Mutating a minibinder against a ferric uptake regulator family protein

The target is a bacterial protein of the ferric uptake regulator (Fur) family.

Target sequence: MVLDLLWMEKSHLSARDIFEKLNSRGRSIGHTSVYQNLEALQSAGVIECLDRANGRLYGYRSDPHSHLTCLDSGEIEDIDVELPQDLLDQIQQRTGFRIESYTLQLNGRRLLER

Starting binder: SEAMQRRIDGMSDEERMELLRESIRELRRVIEEEGASPSLRRYFNQMVEGVERGDFALALRKTMRGLDLTRRPRRRELLAQIGYILYLAVVNQ

Modelled complex:
Amino acid sequence: MVLDLLWMEKSHLSARDIFEKLNSRGRSIGHTSVYQNLEALQSAGVIECLDRANGRLYGYRSDPHSHLTCLDSGEIEDIDVELPQDLLDQIQQRTGFRIESYTLQLNGRRLLER
Amino acid sequence: SEAMQRRIDGMSDEERMELLRESIRELRRVIEEEGASPSLRRYFNQMVEGVERGDFALALRKTMRGLDLTRRPRRRELLAQIGYILYLAVVNQ
Repeated sequence: MVLDLLWMEKSHLSARDIFEKLNSRGRSIGHTSVYQNLEALQSAGVIECLDRANGRLYGYRSDPHSHLTCLDSGEIEDIDVELPQDLLDQIQQRTGFRIESYTLQLNGRRLLER
Repeated sequence: SEAMQRRIDGMSDEERMELLRESIRELRRVIEEEGASPSLRRYFNQMVEGVERGDFALALRKTMRGLDLTRRPRRRELLAQIGYILYLAVVNQ
């Protein structure tokens, strides 16, 4: 089913990718059923939908969180990164704001391995 | 599992709700017997609260968080079963 696939893949997929992966695994499901399930899950706040140049991508986490985008492939990963408290303190001191939440949106390329 | 999902697909709404309640009771017992992290206990309690209020989307989100926190096969099996029932409740609204 749609949610299992998103959870297992840990990545962000288009509706077409989801359809193709579900049907390649022997599950017979129509395009309409995939889109209806995605709409229901997104409307209920269970999954997230991200707009990108190549269309909409869906990810299994909907809580506020951070992303890492691979600039070479366009793949998007969920990451858990916390800023050091001293950096947050410096920002609060400079701005005069109490910081209550944040997310990071990182863009990069894979490091070369030799 | 696919077999578990097919079995639940064949159930009535009332049968699914009874299975959901049974699965929650069993998972609570397993957590109490084995001990669990404060985070897993918190997500479990939030899932239960969601079910009691009829907020199946909230319950499902907390179930997914619980699945990320445990590698124990029995907990994962129960969480996956709970999650599938809740998923059906959300998509069939």

All structures and effects on binding described here are computed, not measured.

Does Leu60Arg+Arg65His bind more tightly or more loosely than the starting binder, our first template? Far more loosely, the prediction says. In the binder's fourth helix, Leu60 rests against the target's Leu3 and Val46, while Arg65 lies near the like-charged target Arg61. The mutant cannot be placed reliably on the target, so we can only infer that putting a charge on a hydrophobic patch costs more than easing that repulsion could repay.

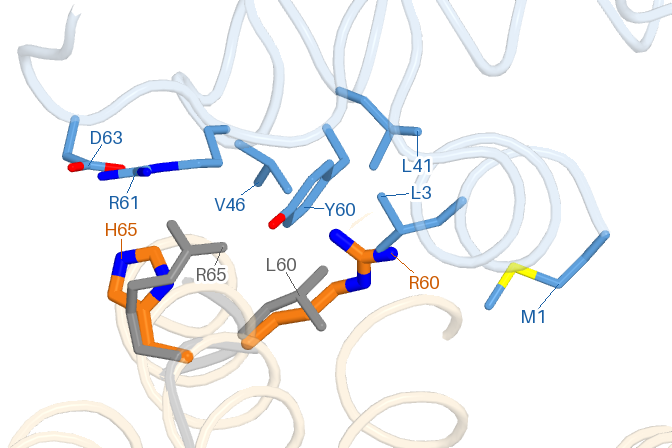
Leu60Arg+Arg65His is overlaid on the template's pose near target Leu3, Val46 and Arg61, with old side chains gray, new ones orange and target residues blue. Here and below, any dashes link polar atoms that lie close in one sampled model; a bond that most other predictions lack is treated as absent in the text.

What does Met64Gln+Tyr87Gly+Val91Leu do to affinity? Predicted affinity falls steeply. In the template, Met64 touches target Leu3 and Tyr60. In the fifth helix, Tyr87 covers target Met1, Leu3 and Leu41 and hydrogen-bonds to Asn37, while Val91 meets target Asn37, Ala40 and Leu41. No dependable complex emerges for the mutant. Deleting an aromatic ring plausibly leaves a hole, but any of the three mutations could contribute.

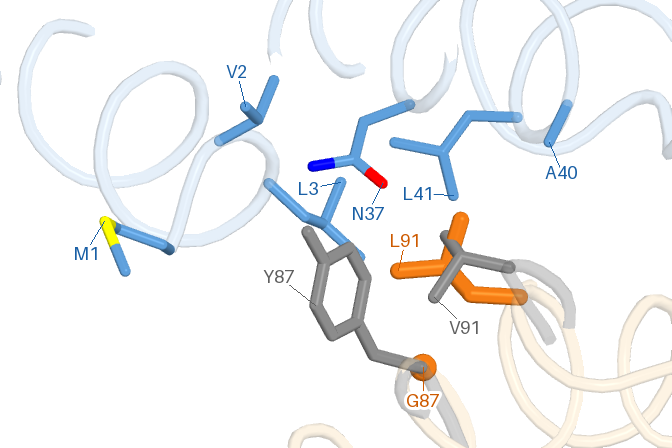
Tyr87Gly+Val91Leu is shown with target Met1, Leu3, Asn37, Ala40 and Leu41.

Should we worry that Leu40Phe+Gln46Glu+Asp68Arg might wreck binding? No, it is predicted to improve it, and this mutant becomes the template. In the fourth helix, Asp68 has hydrogen bonds to target Trp7 and Tyr60 and a salt bridge to Lys10. Arginine gives these up, lies along target Trp7, Tyr60 and Arg61, and forms salt bridges with target Asp63 and Asp80, apparently outweighing the positive charge nearby. The binder's Arg61 also gains contact with target Gly45, and its Arg65 trades a like-charged neighbor for target Asp63. Positions 40 and 46, in the third helix, make no lasting target contact, so Arg68 is the likeliest cause, though it is not tested alone.

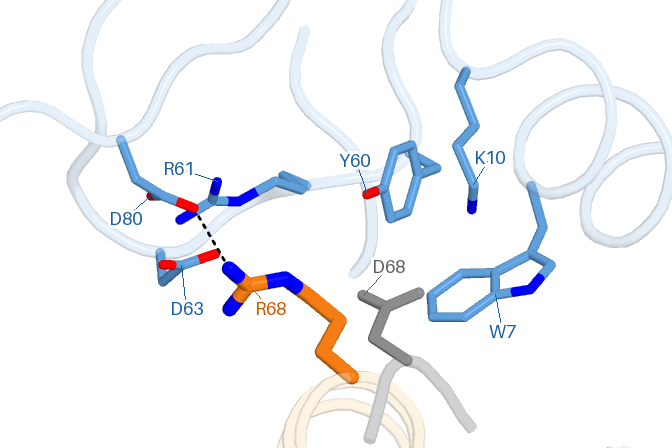
Asp68Arg is shown among target Trp7, Lys10, Tyr60, Arg61, Asp63 and Asp80.

Is Ala57Gln+Met64Phe+Arg65Asn a tighter or a looser binder than this new template? It is modelled as much looser. Along the template's fourth helix, Ala57 meets target Ala44, Met64 now meets target Leu3 and Trp7, and Arg65 meets target Asp63. With no trustworthy structure of the mutant, one guess is that a larger glutamine and a rigid ring fit poorly where a methyl group and a flexible chain sit comfortably.

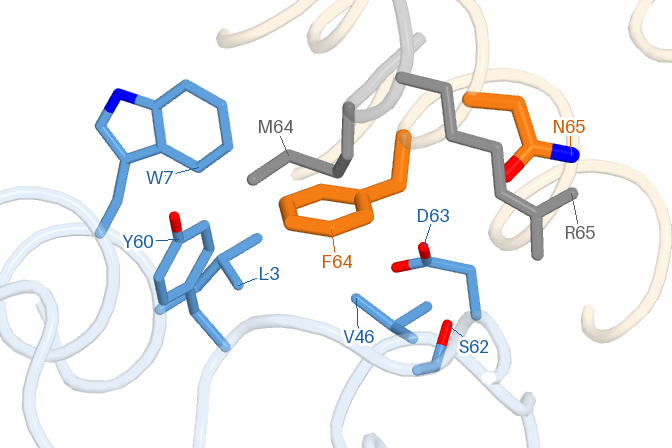
Met64Phe+Arg65Asn appears beside target Leu3, Trp7, Tyr60 and Asp63.

How does affinity respond to Arg65Lys+Val91Ser? Computed affinity drops sharply. The template's Arg65 leans on target Asp63, and its Val91 on target Asn37 and Leu41. Lysine keeps the charge but lacks the flat guanidinium group, and serine offers less nonpolar surface than valine. Either loss could matter, and the mutant's position is too uncertain to say which.

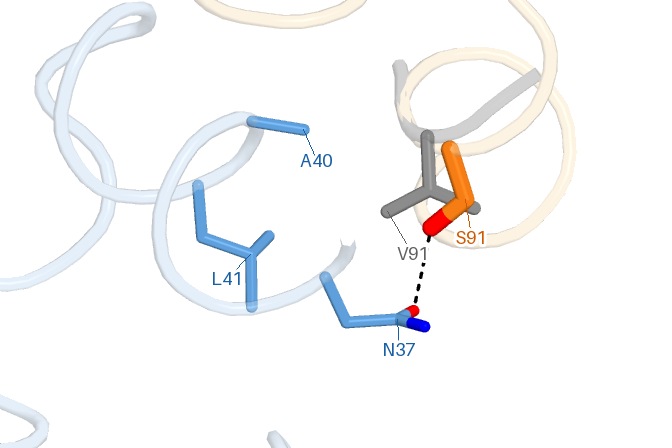
Val91Ser appears beside target Asn37, Ala40 and Leu41.

Is there reason to fear Leu60Arg+Met64Trp+Arg68Tyr? Yes, binding is predicted to be far worse. A charge again replaces the leucine facing target Leu3 and Val46, a bulky ring replaces the methionine beside target Trp7, and tyrosine cannot reproduce Arg68's salt bridges. Each is a plausible liability, although there is no credible pose in which to check them.

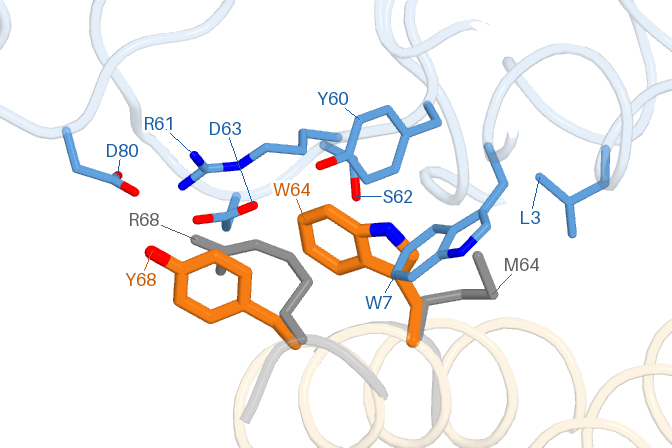
Met64Trp+Arg68Tyr is overlaid on the template's pose near target Leu3, Trp7, Tyr60, Asp63 and Asp80.

Would Ala57Leu+Arg61Lys hold the target more tightly or more loosely? Much more loosely, by prediction. The template's Ala57 sits against target Ala44, and its Arg61 hydrogen-bonds to that residue's backbone while lying over target Gly45 and Val46. The mutant finds no convincing placement. Leucine may crowd this close approach, and lysine may anchor it less well.

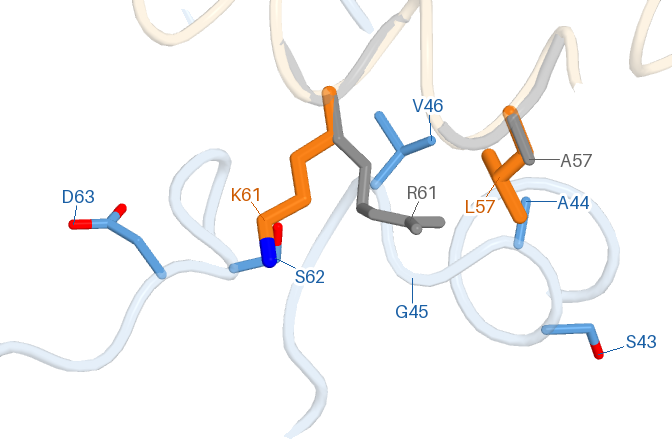
Ala57Leu+Arg61Lys is overlaid on the template's pose near target Ala44, Gly45 and Val46.

What is the effect of Arg61Lys+Arg68Lys? Predicted affinity decreases. The binder's Lys61 still touches target Val46, with its hydrogen bond moved from the backbone of target Ala44 to that of Gly45. Lys68 keeps only the contact with target Trp7, losing the salt bridges, and binder Arg65 leaves target Asp63. Since both mutations preserve charge, arginine's reach and shape seem to matter. The loss is milder than with Ala57Leu+Arg61Lys, which casts suspicion on that leucine.

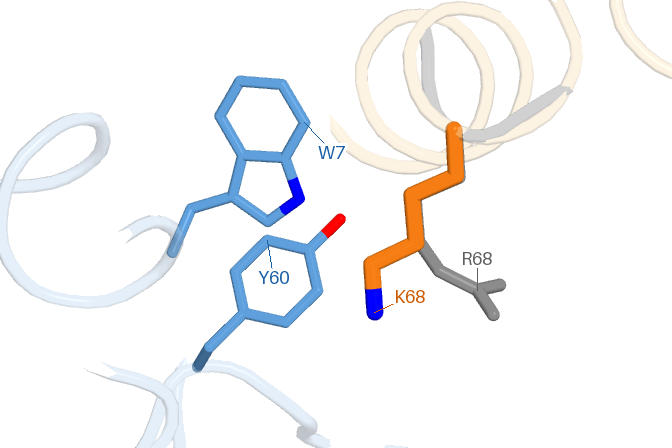
Arg68Lys is shown by target Trp7 and Tyr60, with the template overlaid on the mutant's pose.

Might Ala57Asp+Leu60Lys+Tyr87Phe spoil binding? Yes, it is expected to weaken greatly. Charges replace binder residues that face the target's nonpolar Ala44, Leu3 and Val46, and burying a charge without a partner is costly. Phenylalanine keeps the ring that covers target Met1, Leu3 and Leu41, so it seems the lesser suspect, but the mutant's contacts cannot be established.

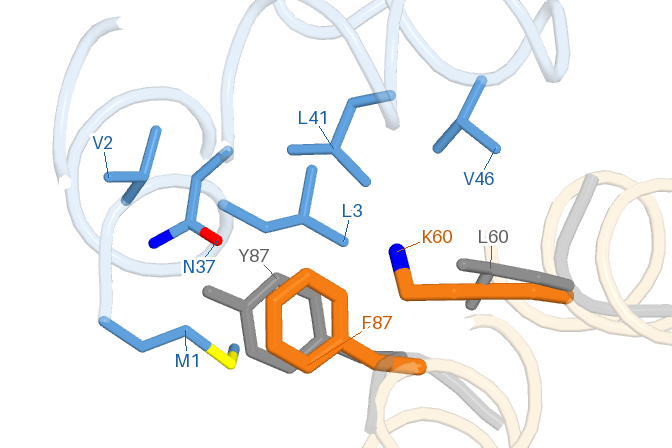
Leu60Lys+Tyr87Phe is overlaid on the template's pose near target Met1, Leu3, Leu41 and Val46.

Does Glu2Asn+Gly83Lys tighten or loosen binding? It tightens predicted binding, and both mutations pass into the template. Gly83, in the fifth helix, has no persistent target contact, whereas lysine lays its hydrocarbon stem against target Leu3 and pairs its charged tip with target Asp4. In the first helix, position 2 goes from no regular contact to merely grazing target Arg27, so the lysine probably supplies most of the gain.

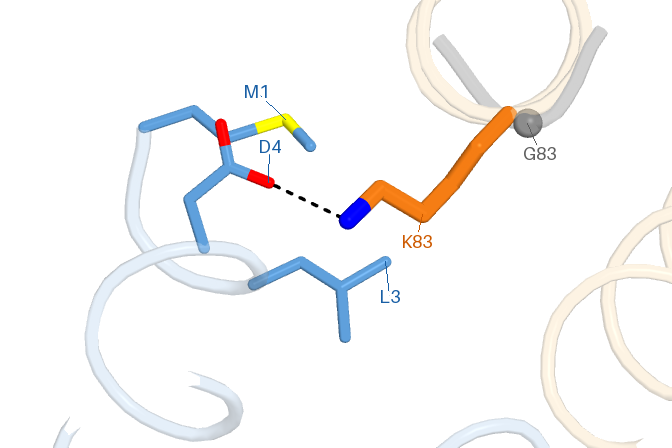
Gly83Lys is shown with target Met1, Leu3 and Asp4.

What happens to affinity with Arg61Gln+Met64Gln? It falls a long way in the calculation. The template uses Arg61 to hold the backbone of target Ala44, and Met64 to cover target Leu3 and Trp7. Glutamine is shorter than the first and more polar than the second, so it may serve neither role, though the modelled complex is too doubtful to confirm this.

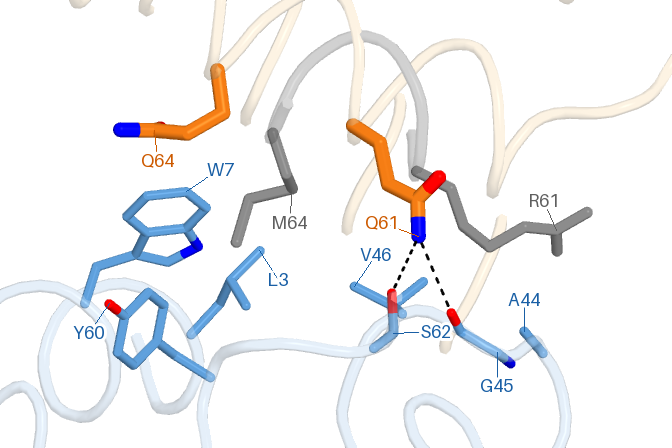
Arg61Gln+Met64Gln is shown among target Leu3, Trp7, Ala44, Gly45 and Val46.

Should Leu60Ala+Arg76Ile make us nervous? Yes, predicted binding is far weaker. Arg76, in the template's fifth helix, only brushes target Trp7, while Leu60 is seated on target Leu3 and Val46. We have no reliable view of the mutant, but alanine is probably too short to fill that space. Being nonpolar may not be enough at position 60.

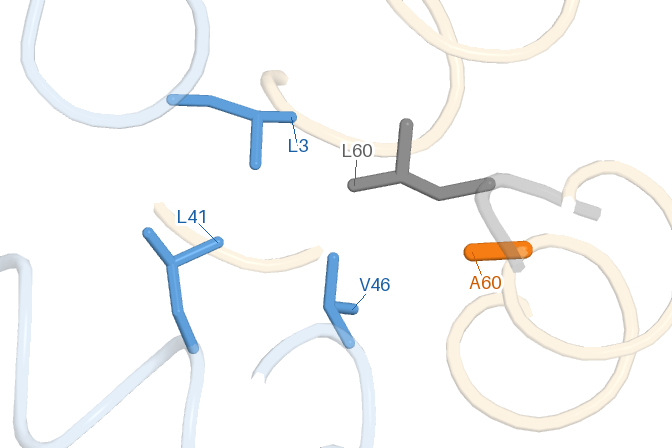
Leu60Ala appears beside target Leu3, Leu41 and Val46.

Will Ala80Asp+Val91Thr bind more tightly or more loosely? More tightly, according to the prediction, and it becomes the template. Threonine is branched like valine and keeps the contacts with target Asn37 and Leu41. Binder position 80, also in the fifth helix, has no stable target contact before or after. Elsewhere, binder Arg68 regains a contact with target Tyr60 that the preceding template lacks. These small differences do not clearly explain the gain.

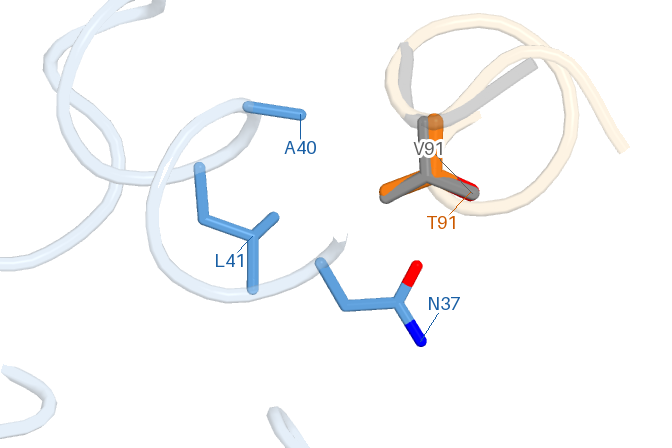
Val91Thr is shown with target Asn37, Ala40 and Leu41.

How does Asn2Glu+Val48Ala+Thr91Val affect affinity? There is no discernible predicted effect, so the template stays. Binder positions 2 and 48 make no sustained target contact in either form, and Val91 meets target Asn37 and Leu41 just as threonine does. Unless effects cancel, valine and threonine serve about equally, which hints that Ala80Asp contributes to the previous gain.

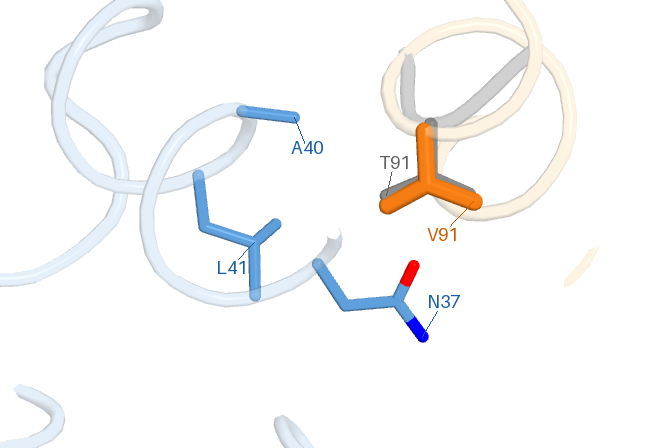
Thr91Val is shown with target Asn37, Ala40 and Leu41.

Could Leu60Phe+Arg65Thr damage binding? Yes, and the predicted damage is large. Phenylalanine is hydrophobic, but its broad ring may not fit where leucine meets target Leu3 and Val46. Threonine may also fall short of target Asp63, which Arg65 reaches. Without a well-defined complex or either mutation alone, we cannot separate these explanations.

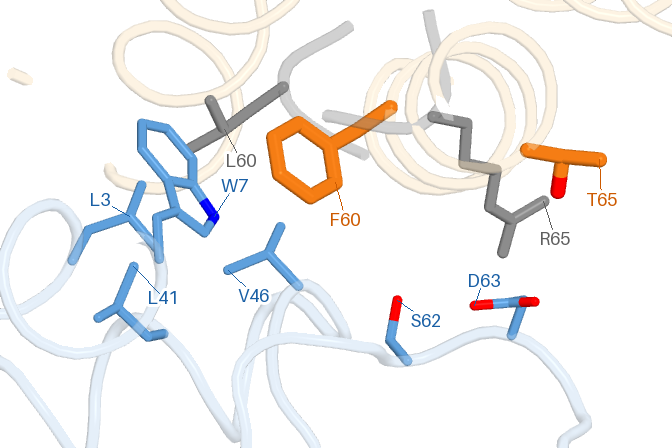
Leu60Phe+Arg65Thr appears among target Leu3, Leu41, Val46 and Asp63.

Is binding tighter or looser with Ala57Met+Lys83Asn+Tyr84Leu? It is computed to be far looser. The template's Lys83 touches target Met1 and Leu3 and pairs with Asp4, and its Tyr84 also rests on target Met1. Asparagine cannot form that salt bridge, leucine removes an aromatic face, and methionine adds bulk opposite target Ala44. All three may hurt, though how the mutant sits remains unresolved.

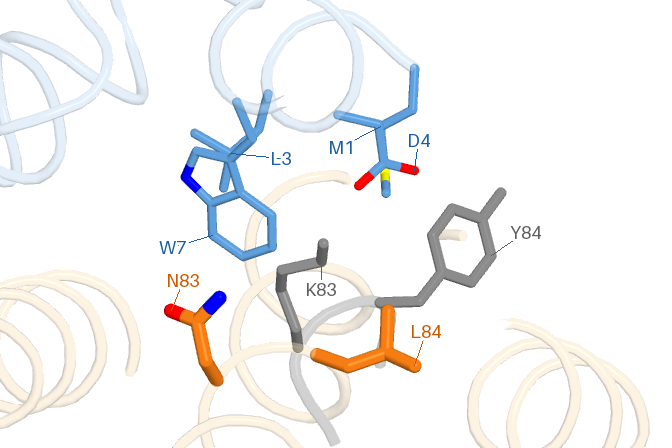
Lys83Asn+Tyr84Leu is shown with target Met1, Leu3, Asp4 and Trp7.

What does Gln5Leu+Thr91Asn do to affinity? Modelled affinity declines greatly. Gln5, in the binder's first helix, makes a hydrogen bond to target Asp4 that a leucine side chain cannot supply. Asparagine lacks threonine's methyl group and may suit target Leu41 less well. Both are inferences from the template, since the mutant has no secure pose.

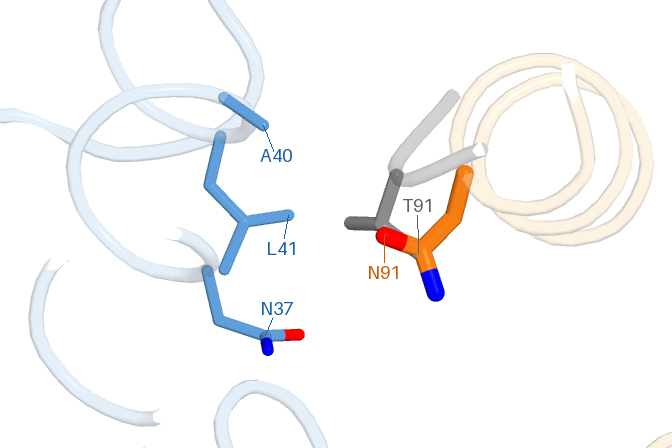
Thr91Asn appears beside target Asn37, Ala40 and Leu41.

Need we worry about Ala57Glu+Lys83Met? Yes, binding is predicted to worsen, and the template is kept. The binder's Glu57 still touches target Ala44, and Met83 still touches target Leu3, but the contact with target Met1 and the salt bridge to Asp4 disappear. This suggests that lysine's charged tip matters as well as its stem, although glutamate beside a nonpolar residue may share the blame.

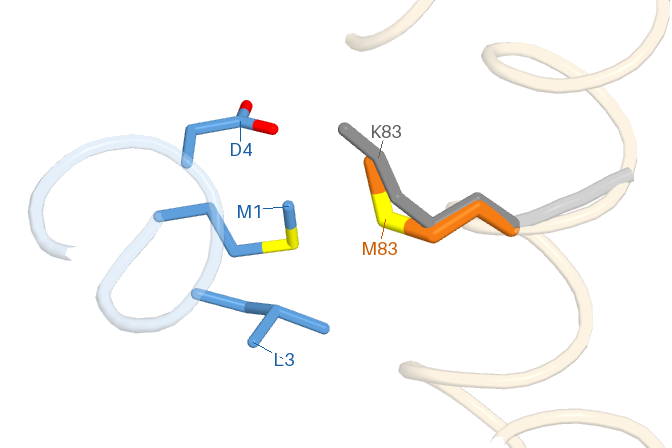
Lys83Met is shown with target Met1, Leu3 and Asp4.

Which design, then, comes out best? It is the template carrying Glu2Asn+Leu40Phe+Gln46Glu+Asp68Arg+Ala80Asp+Gly83Lys+Val91Thr, which is predicted to bind far better than the starting binder and has a confidently modelled interface.

Final binder: SNAMQRRIDGMSDEERMELLRESIRELRRVIEEEGASPSFRRYFNEMVEGVERGDFALALRKTMRGLRLTRRPRRRELLDQIKYILYLAVTNQ

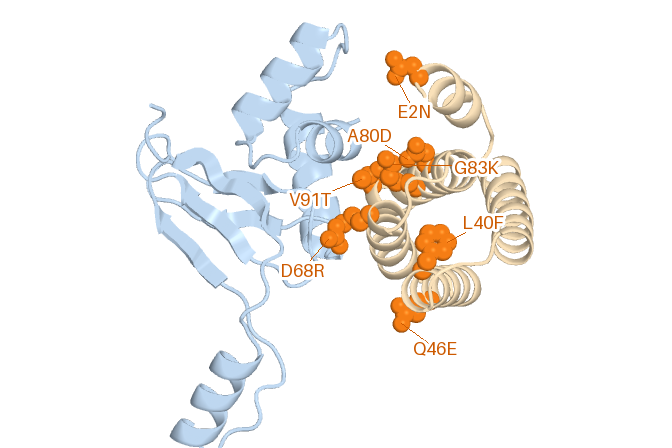
The whole final complex is shown with the target pale blue, the binder pale orange and the side chains that differ from the start as orange spheres.

So what does this target want from a binder? The predictions favor a closely fitted, largely nonpolar center on the binder's fourth and fifth helices. That means a small Ala57 against target Ala44, Leu60 against target Leu3 and Val46, a flexible Met64 against target Leu3 and Trp7, and the rings of Tyr84 and Tyr87 around target Met1. At position 91 they favor a compact branched residue, threonine or valine, facing target Asn37 and Leu41.

Around that center, they favor long polar side chains with specific partners: Arg68 for the target's Asp63 and Asp80, Lys83 and Gln5 for its Asp4, and binder Arg61 for the backbone of its Ala44. Arg65, beside target Asp63, is also worth keeping.

They disfavor designs that enlarge position 57, put a charged or differently sized residue at 60, make 64 polar or aromatic, place serine or asparagine at 91, remove the charge at 83, or swap the interface arginines for lysine. Because every mutant combines mutations, these are patterns across the predictions rather than isolated effects of single residues.